# Fitting a minibinder to a bacterial NAD(P)-binding domain

Our target was a bacterial NAD(P)-binding domain-containing protein, and the sequence we used may be just one domain of it. The site combined a helical face, a largely nonpolar patch of strands and an exposed stretch of backbone. Against it sat a 74-residue minibinder.

The target sequence: MDVGFVGLGNMGFPMAARLRAAGHRVVVYDTRPGVVGRAVEAGAERADSVREVADRVPTVLASLPTPQASEAVTAEVAGGTLVQRFVDLSTVGSQAAQRNSALLAERGIAALDSPVSGGVHGAE

The starting binder: SYMTQEVEEIEIDGRRGYRVRIYDEDGNILLEVDFYKDEETGEPVIVKERNSKIDEELIYLLMFPVITYRDRNQ

In silico complex, binder last:
Amino acid sequence: MDVGFVGLGNMGFPMAARLRAAGHRVVVYDTRPGVVGRAVEAGAERADSVREVADRVPTVLASLPTPQASEAVTAEVAGGTLVQRFVDLSTVGSQAAQRNSALLAERGIAALDSPVSGGVHGAE
Amino acid sequence: SYMTQEVEEIEIDGRRGYRVRIYDEDGNILLEVDFYKDEETGEPVIVKERNSKIDEELIYLLMFPVITYRDRNQ
Repeated sequence: MDVGFVGLGNMGFPMAARLRAAGHRVVVYDTRPGVVGRAVEAGAERADSVREVADRVPTVLASLPTPQASEAVTAEVAGGTLVQRFVDLSTVGSQAAQRNSALLAERGIAALDSPVSGGVHGAE
Repeated sequence: SYMTQEVEEIEIDGRRGYRVRIYDEDGNILLEVDFYKDEETGEPVIVKERNSKIDEELIYLLMFPVITYRDRNQ
């Protein structure tokens, strides 16, 4: 598979690394060049912006620390030329998630809000 | 289109497993998958699936973050 991964923090880096170890092509971006360099050493491909990721792969995953980061990334993904699906692994709240999905829908990009931490444990 | 995910921890044959459900905008279930992590390979192993129209590649991509999150939070 060809996938993009935006956000290489404590959760994002190991997720991107696991996808790469499974033999998938992974195009990565983070605002921090050091963490991008480490991902490239593990076999990922560098992108220099979110827009570049969205221009190079059909599926983009994101793991981001704040709703503001999620909205900024979503706006750039919405301008991408190859992207068809956006999976936001971030926990950003329903208002931000709804705004993000509406923007992506205008571009024909399928959106999945996929918070991995908020399932059974968060619902209580 | 807009989809949302729920994750539930379940027991599969005495071991930790997971149930992922995907819903459409209207609340209809598009996918329910039960899986566990193969401890030798780290790969997800599906034991049960009900899938109306979710792409196999997307199903695969949804299971990795669940496994990764649990590994990091043990």

Nothing here went to the bench: all structures and all effects on binding were computed.

At the outset, the binder's first strand paired with the backbone of the target's A111 and D113. Its helix ran across the target's M1, H24, L19, R18 and M15 toward M11. We compared each new design with the best so far, which I'll call the working design.

## Design 1: F64L and P65R

Next to the starting binder, the F64L and P65R variant was predicted to bind far better. In the binder's helix, F64 had touched the target's R18, L19 and A22, while the smaller leucine kept only L19. Arginine lay against the target's M15 and L89, just as proline had.

So why the gain? Proline cannot donate a helical backbone hydrogen bond, and removing it may have steadied the helix, though we cannot separate the two changes. This became the working design.

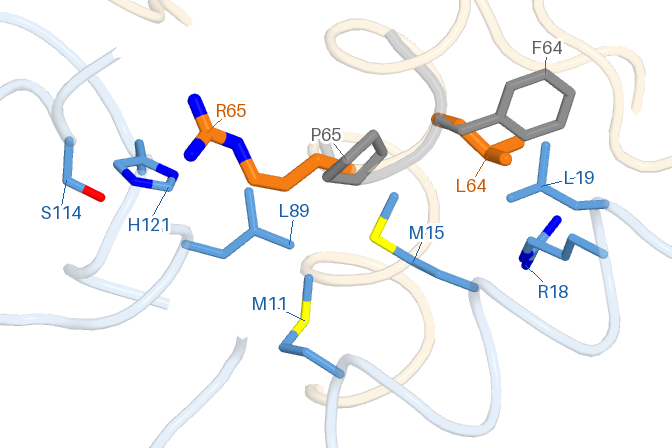
F64L and P65R near the target's M15, R18, L19 and L89, with old side chains gray, new ones orange and target residues blue. The close-ups each come from a single predicted structure, whose polar contacts are dashed; some don't hold up in repeat predictions, and the text doesn't count them.

## Design 2: Q5W, L58D and N73Y

Versus the working design, Q5W, L58D and N73Y together bound worse in the prediction. On the first strand, tryptophan rested on the target's P115, which glutamine had only grazed. In the helix, D58 gained a salt bridge to the target's R85, and position 73 stayed off the interface.

However, the binder's L61 lost the target's V3 and L19. Perhaps a charge beside the target's greasy L112 cost more than the bridge repaid. We kept none of these changes.

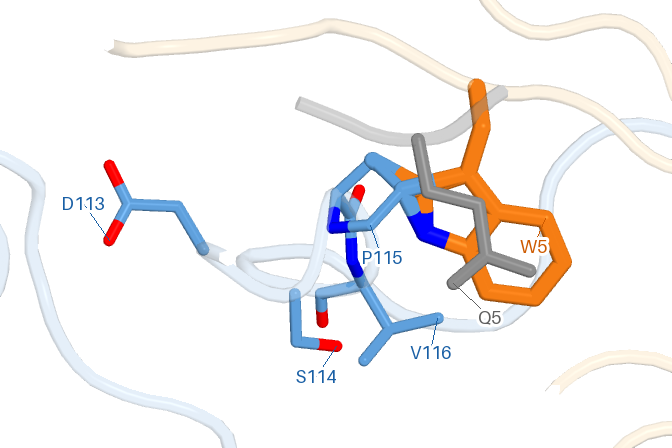
Q5W beside the target's D113, S114, P115 and V116.

## Design 3: Y60F and L64E

With Y60F and L64E, the binder was expected to rank below the working design. Both lay in the helix. Phenylalanine added the target's L19 and H24 to tyrosine's contact with M1. Glutamate traded leucine's contact with L19 for a salt bridge to the target's R18, which lost its hydrogen bond to the binder's T68. That may have been a poor exchange of nonpolar cover for charge, and the pair was dropped.

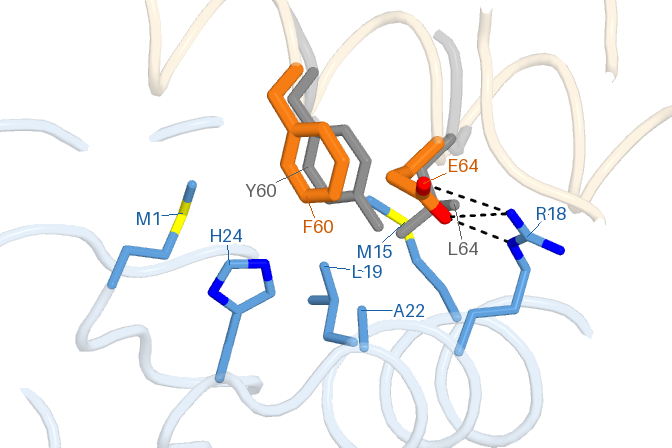
Y60F and L64E near the target's M1, R18, L19 and H24.

## Design 4: E6Q

For E6Q, predicted binding stayed about where it was. This first-strand glutamate had no lasting contact, and glutamine merely brushed the target's G118, G119 and H121. The charge apparently mattered little out here, and the working design stood.

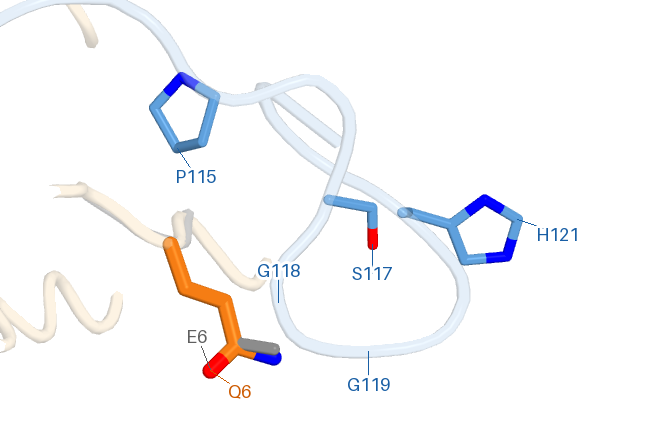
E6Q near the target's G118, G119 and H121.

## Design 5: R70K, D71E and R72V

Next to the working design, the R70K, D71E and R72V variant bound about equally well in the model. Near the helix's end, lysine found a hydrogen bond to the target's G122 backbone, which arginine had lacked. Glutamate preserved aspartate's salt bridge to the target's R18, while valine loosened the contact with the target's N10. Gains and losses may have cancelled, and we carried nothing forward.

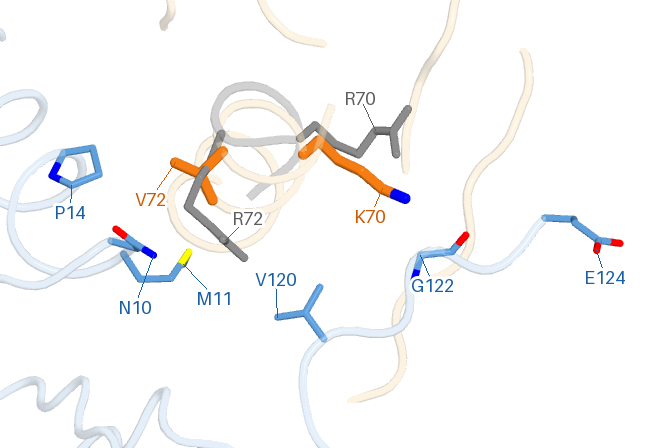
R70K and R72V near the target's N10, M11, P14 and G122.

## Design 6: T68D

Versus the working design, T68D was predicted to bind far worse. This helix threonine had nestled against the target's M11, P14 and M15 while hydrogen-bonding to R18. Aspartate managed only a glancing touch on M11, and the binder's L61, L64 and Y69 lost contacts too.

You might have expected an acid to welcome a nearby arginine, but no salt bridge appeared. The spot seemed to need threonine's partly nonpolar shape, so threonine stayed.

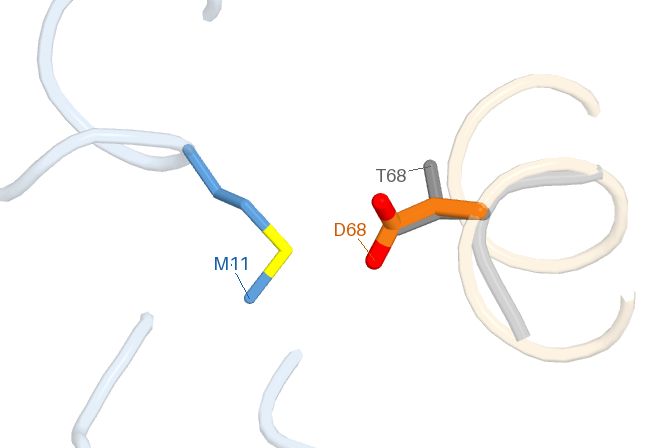
T68D by the target's M11, with the old binder laid onto the new pose.

## Design 7: Q5M and E57A

With Q5M and E57A, the binder's predicted standing fell far below the working design's. Methionine, like glutamine before it, only skimmed the target around P115. In the helix, alanine touched the target's V3 and H24, where glutamate had touched M1.

The binder also shifted, losing the contact between its Y60 and the target's M1, and the hydrogen bond between its G42 backbone and the target's R18. E57 may have helped position the helix, but it was not changed alone. We discarded both changes.

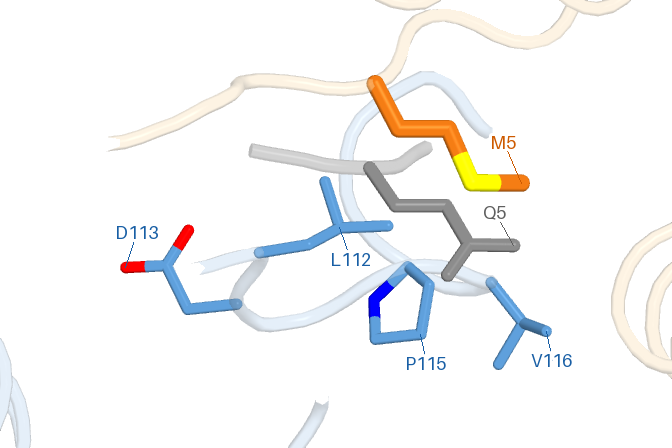
Q5M beside the target's L112, D113, P115 and V116.

## Design 8: E57M and D71G

For E57M and D71G, predicted binding went sharply down. Methionine kept the target's M1 and added V3 and T59, but the pose moved, and the binder's Y60 and L61 both came off M1. Further along the helix, glycine gave up the salt bridge to the target's R18.

Glycine also tends to loosen helices, so either change could have been responsible. Neither was retained.

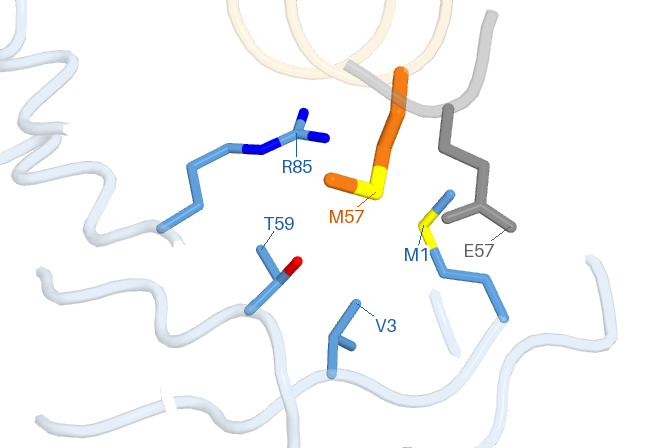
E57M among the target's M1, V3, T59 and R85.

## Design 9: T68S

Next to the working design, the T68S variant was computed to bind far worse. Serine kept a hydroxyl and lacked only a methyl group, yet it made just faint contact with the target's M15 and R18. The snug fit against M11, P14 and M15 was gone, along with the hydrogen bond to R18.

Taken with the aspartate result, this suggested that the methyl both filled space and helped orient the hydroxyl. We kept T68.

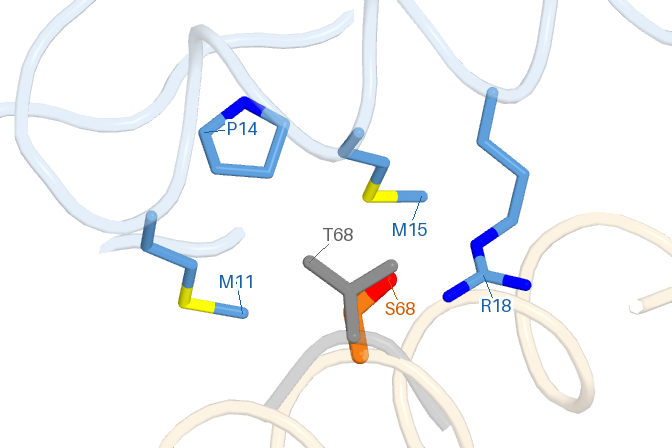
T68S facing the target's M11, P14, M15 and R18.

## Design 10: S1Y and N73Q

Versus the working design, S1Y with N73Q gave weaker predicted binding. At the binder's N-terminus, serine had grazed the target's S101, whereas tyrosine made a backbone hydrogen bond with the target's A111. Position 73 again had no steady partner. These contacts did not explain the decline, and the working design stood.

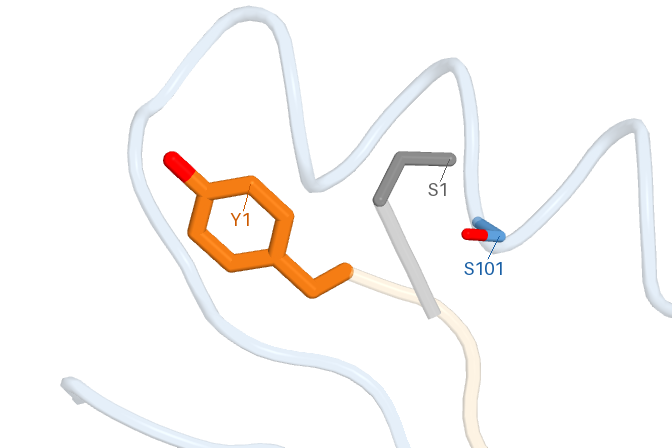
S1Y near the target's S101.

## Design 11: M3L, E9K and D71V

With M3L, E9K and D71V, the binder was expected to rank below the working design. On the first strand, leucine kept methionine's contact with the target's L112 but lost the backbone hydrogen bond to D113, and position 9 remained marginal. In the helix, valine could not replace the salt bridge to the target's R18. Either polar loss might have mattered, and all three changes were set aside.

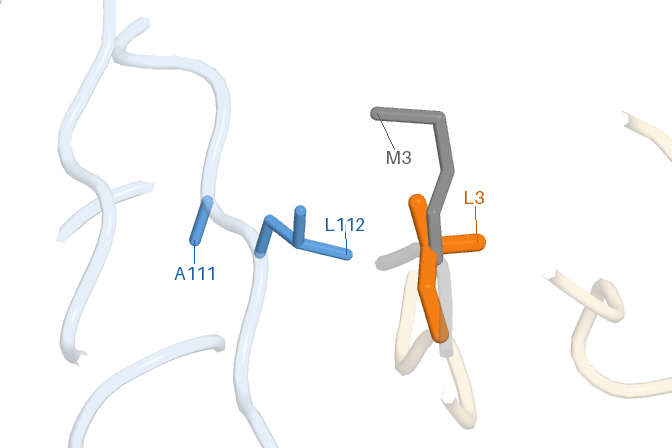
M3L against the target's A111 and L112.

## Design 12: E6F

For E6F, predicted binding was essentially unchanged. Unlike glutamate, the ring settled onto the target's G118 and G119, while the binder's L61 lost the target's V3. With acid, amide and aromatic all faring alike, position 6 looked tolerant. E6 remained.

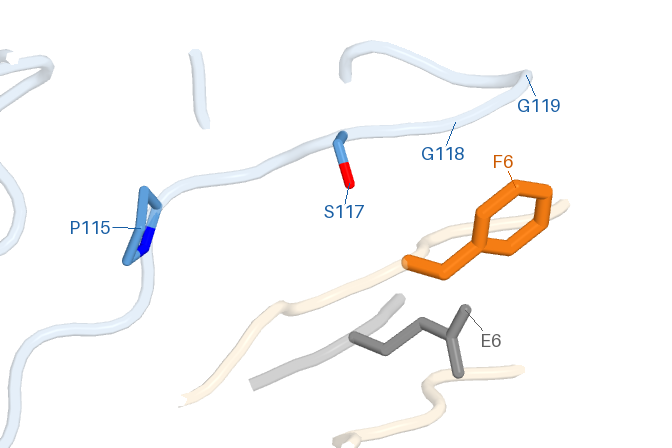
E6F beside the target's G118 and G119.

## Design 13: L61I

Next to the working design, the L61I variant was predicted to bind better. This helix leucine had touched the target's M1, V3, L19 and its own L61. Isoleucine kept the target's L61 and reached L89, while the binder's L58 settled onto the target's V87.

The two side chains have the same atoms, so the different branching presumably suited this nonpolar patch. L61I joined the working design.

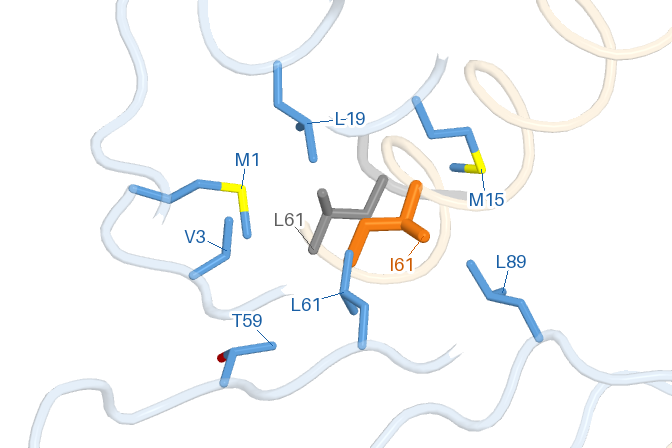
L61I among the target's M1, V3, L19, L61 and L89.

## Design 14: E43Q and I67A

Versus the working design, E43Q with I67A bound worse in the model. On the binder's fourth strand, glutamate had brushed the target's A22. Glutamine hydrogen-bonded to the target's R18 backbone, but the neighboring binder G42 lost its bond to R18. Helix position 67 grazed that arginine before and after. Removing an acid near R18 may have hurt, and we kept neither change.

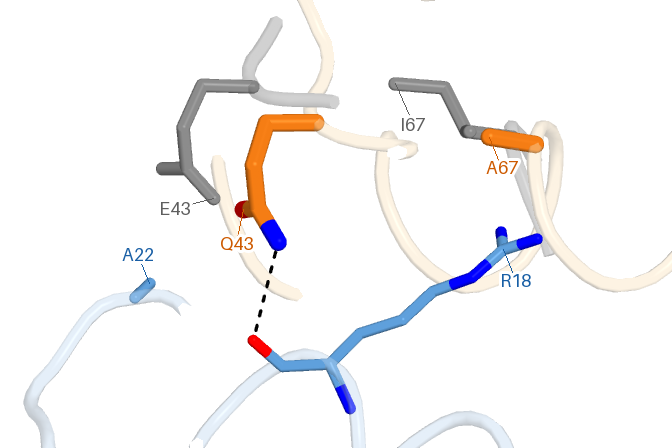
E43Q and I67A near the target's R18 and A22.

## Design 15: E9K, L58I and Y60H

With E9K, L58I and Y60H, the binder's predicted rank slipped below the working design's. The strand lysine gained contact with the target's A123 and E124. In the helix, isoleucine left the target's V87 and L112 for R85, and histidine gave up tyrosine's contact with the target's M1 and hydrogen bond to H24. The looser helix contacts plausibly outweighed the gain, so this combination was dropped.

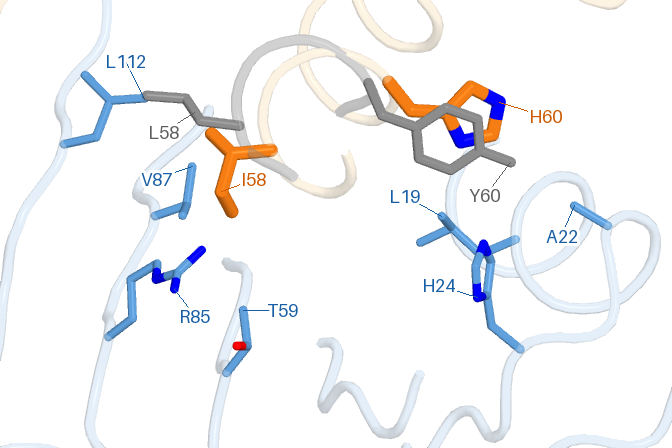
L58I and Y60H near the target's H24, R85, V87 and L112.

## Design 16: E43K, D55N and L62K

For E43K, D55N and L62K, predicted binding fell steeply. K43 leaned on the target's A22 more firmly than glutamate had. In the loop before the helix, asparagine lost the salt bridge to the target's R85. In the helix, K62 bridged to the target's D113, where leucine had only grazed S114.

All three changes made the binder more positive, which may have been unwelcome near the target's R18 and R85. The working design stood.

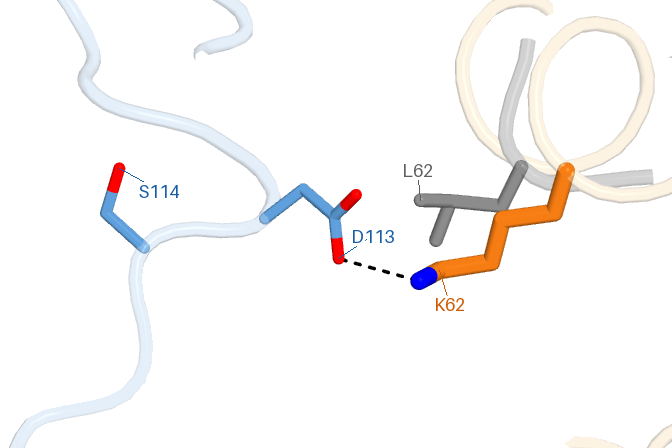
L62K beside the target's D113 and S114.

## Design 17: E8F and Y60M

Next to the working design, the E8F and Y60M variant was predicted to bind worse. The strand phenylalanine reached the target's H121, where glutamate had lacked a partner. The helix methionine held the target's M1 but lost both the contact and the hydrogen bond with H24. That loss was a plausible cause, and we left both changes behind.

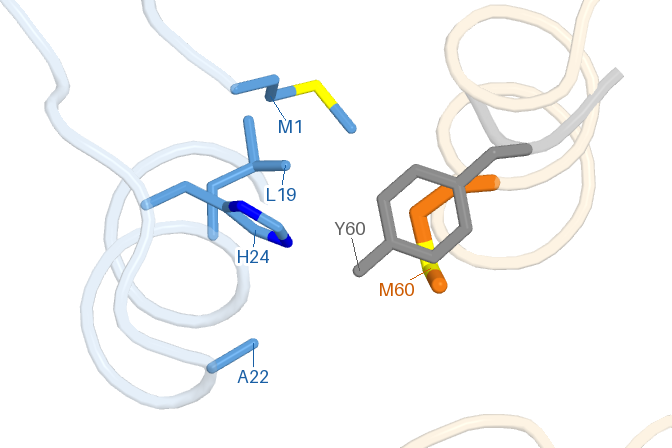
Y60M near the target's M1, L19, A22 and H24.

## Design 18: Y60H, R65L and R70Y

Versus the working design, Y60H, R65L and R70Y together were computed to bind better. All three lay in the helix. Histidine kept the hydrogen bond to the target's H24, though not tyrosine's packing. Leucine gave up arginine's bond to the target's S114 backbone but added L19 to M15 and L89. Position 70 still touched only lightly, now around the target's S117.

The pose shifted, and the binder's S1 and Y2 gained contacts with the target's A111, S101 and D113. Leucine looked well matched to its greasy surroundings, but no single change could take the credit, and Y60H had also appeared in a design that fared worse. All three were carried forward.

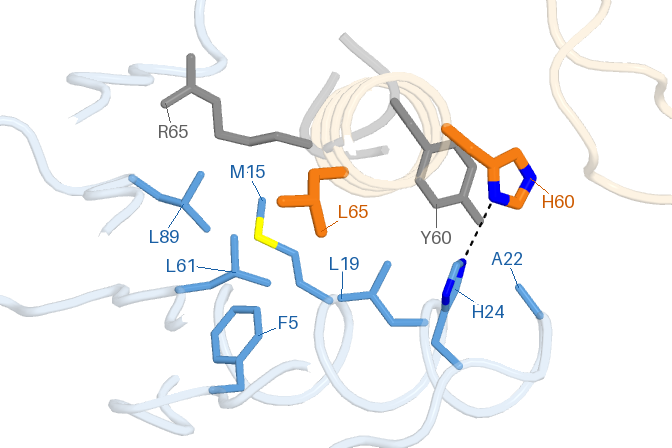
R65L and Y60H near the target's M15, L19, H24 and L89.

## What this target wanted

Design 18 was the best overall, with a confidently modelled interface and far better predicted binding than the start. It carried Y60H, L61I, F64L, P65L and R70Y.

The final binder: SYMTQEVEEIEIDGRRGYRVRIYDEDGNILLEVDFYKDEETGEPVIVKERNSKIDEELIHILMLLVITYYDRNQ

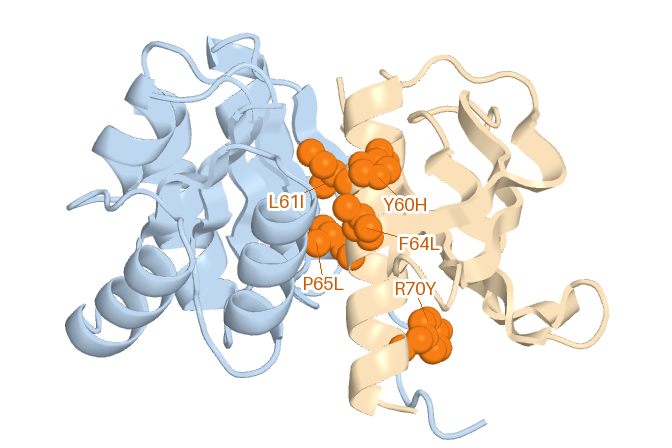
The whole final complex, with the target pale blue, the binder pale orange and side chains that differ from the start as orange spheres.

The predictions favored a binder that gripped in two ways. Its first strand, through S1, M3 and Q5, paired with the target's backbone at A111 and D113. Its helix laid the aliphatic I61, L64 and L65 over the target's nonpolar patch around M15, L19 and L89. The clearest single preference was threonine at binder position 68, against the target's P14 and M15.

Around that core, the predictions favored polar partners: a side chain at binder position 60 able to hydrogen-bond to the target's H24, and acids at 43, 55, 57 and 71, although that evidence came from combined changes. Position 6 was forgiving.

They argued against serine or aspartate at 68 and, less directly, against proline at 65 or new charges at 58, 62 and 64. Each of those charges made a salt bridge, yet each came in a design predicted to bind worse.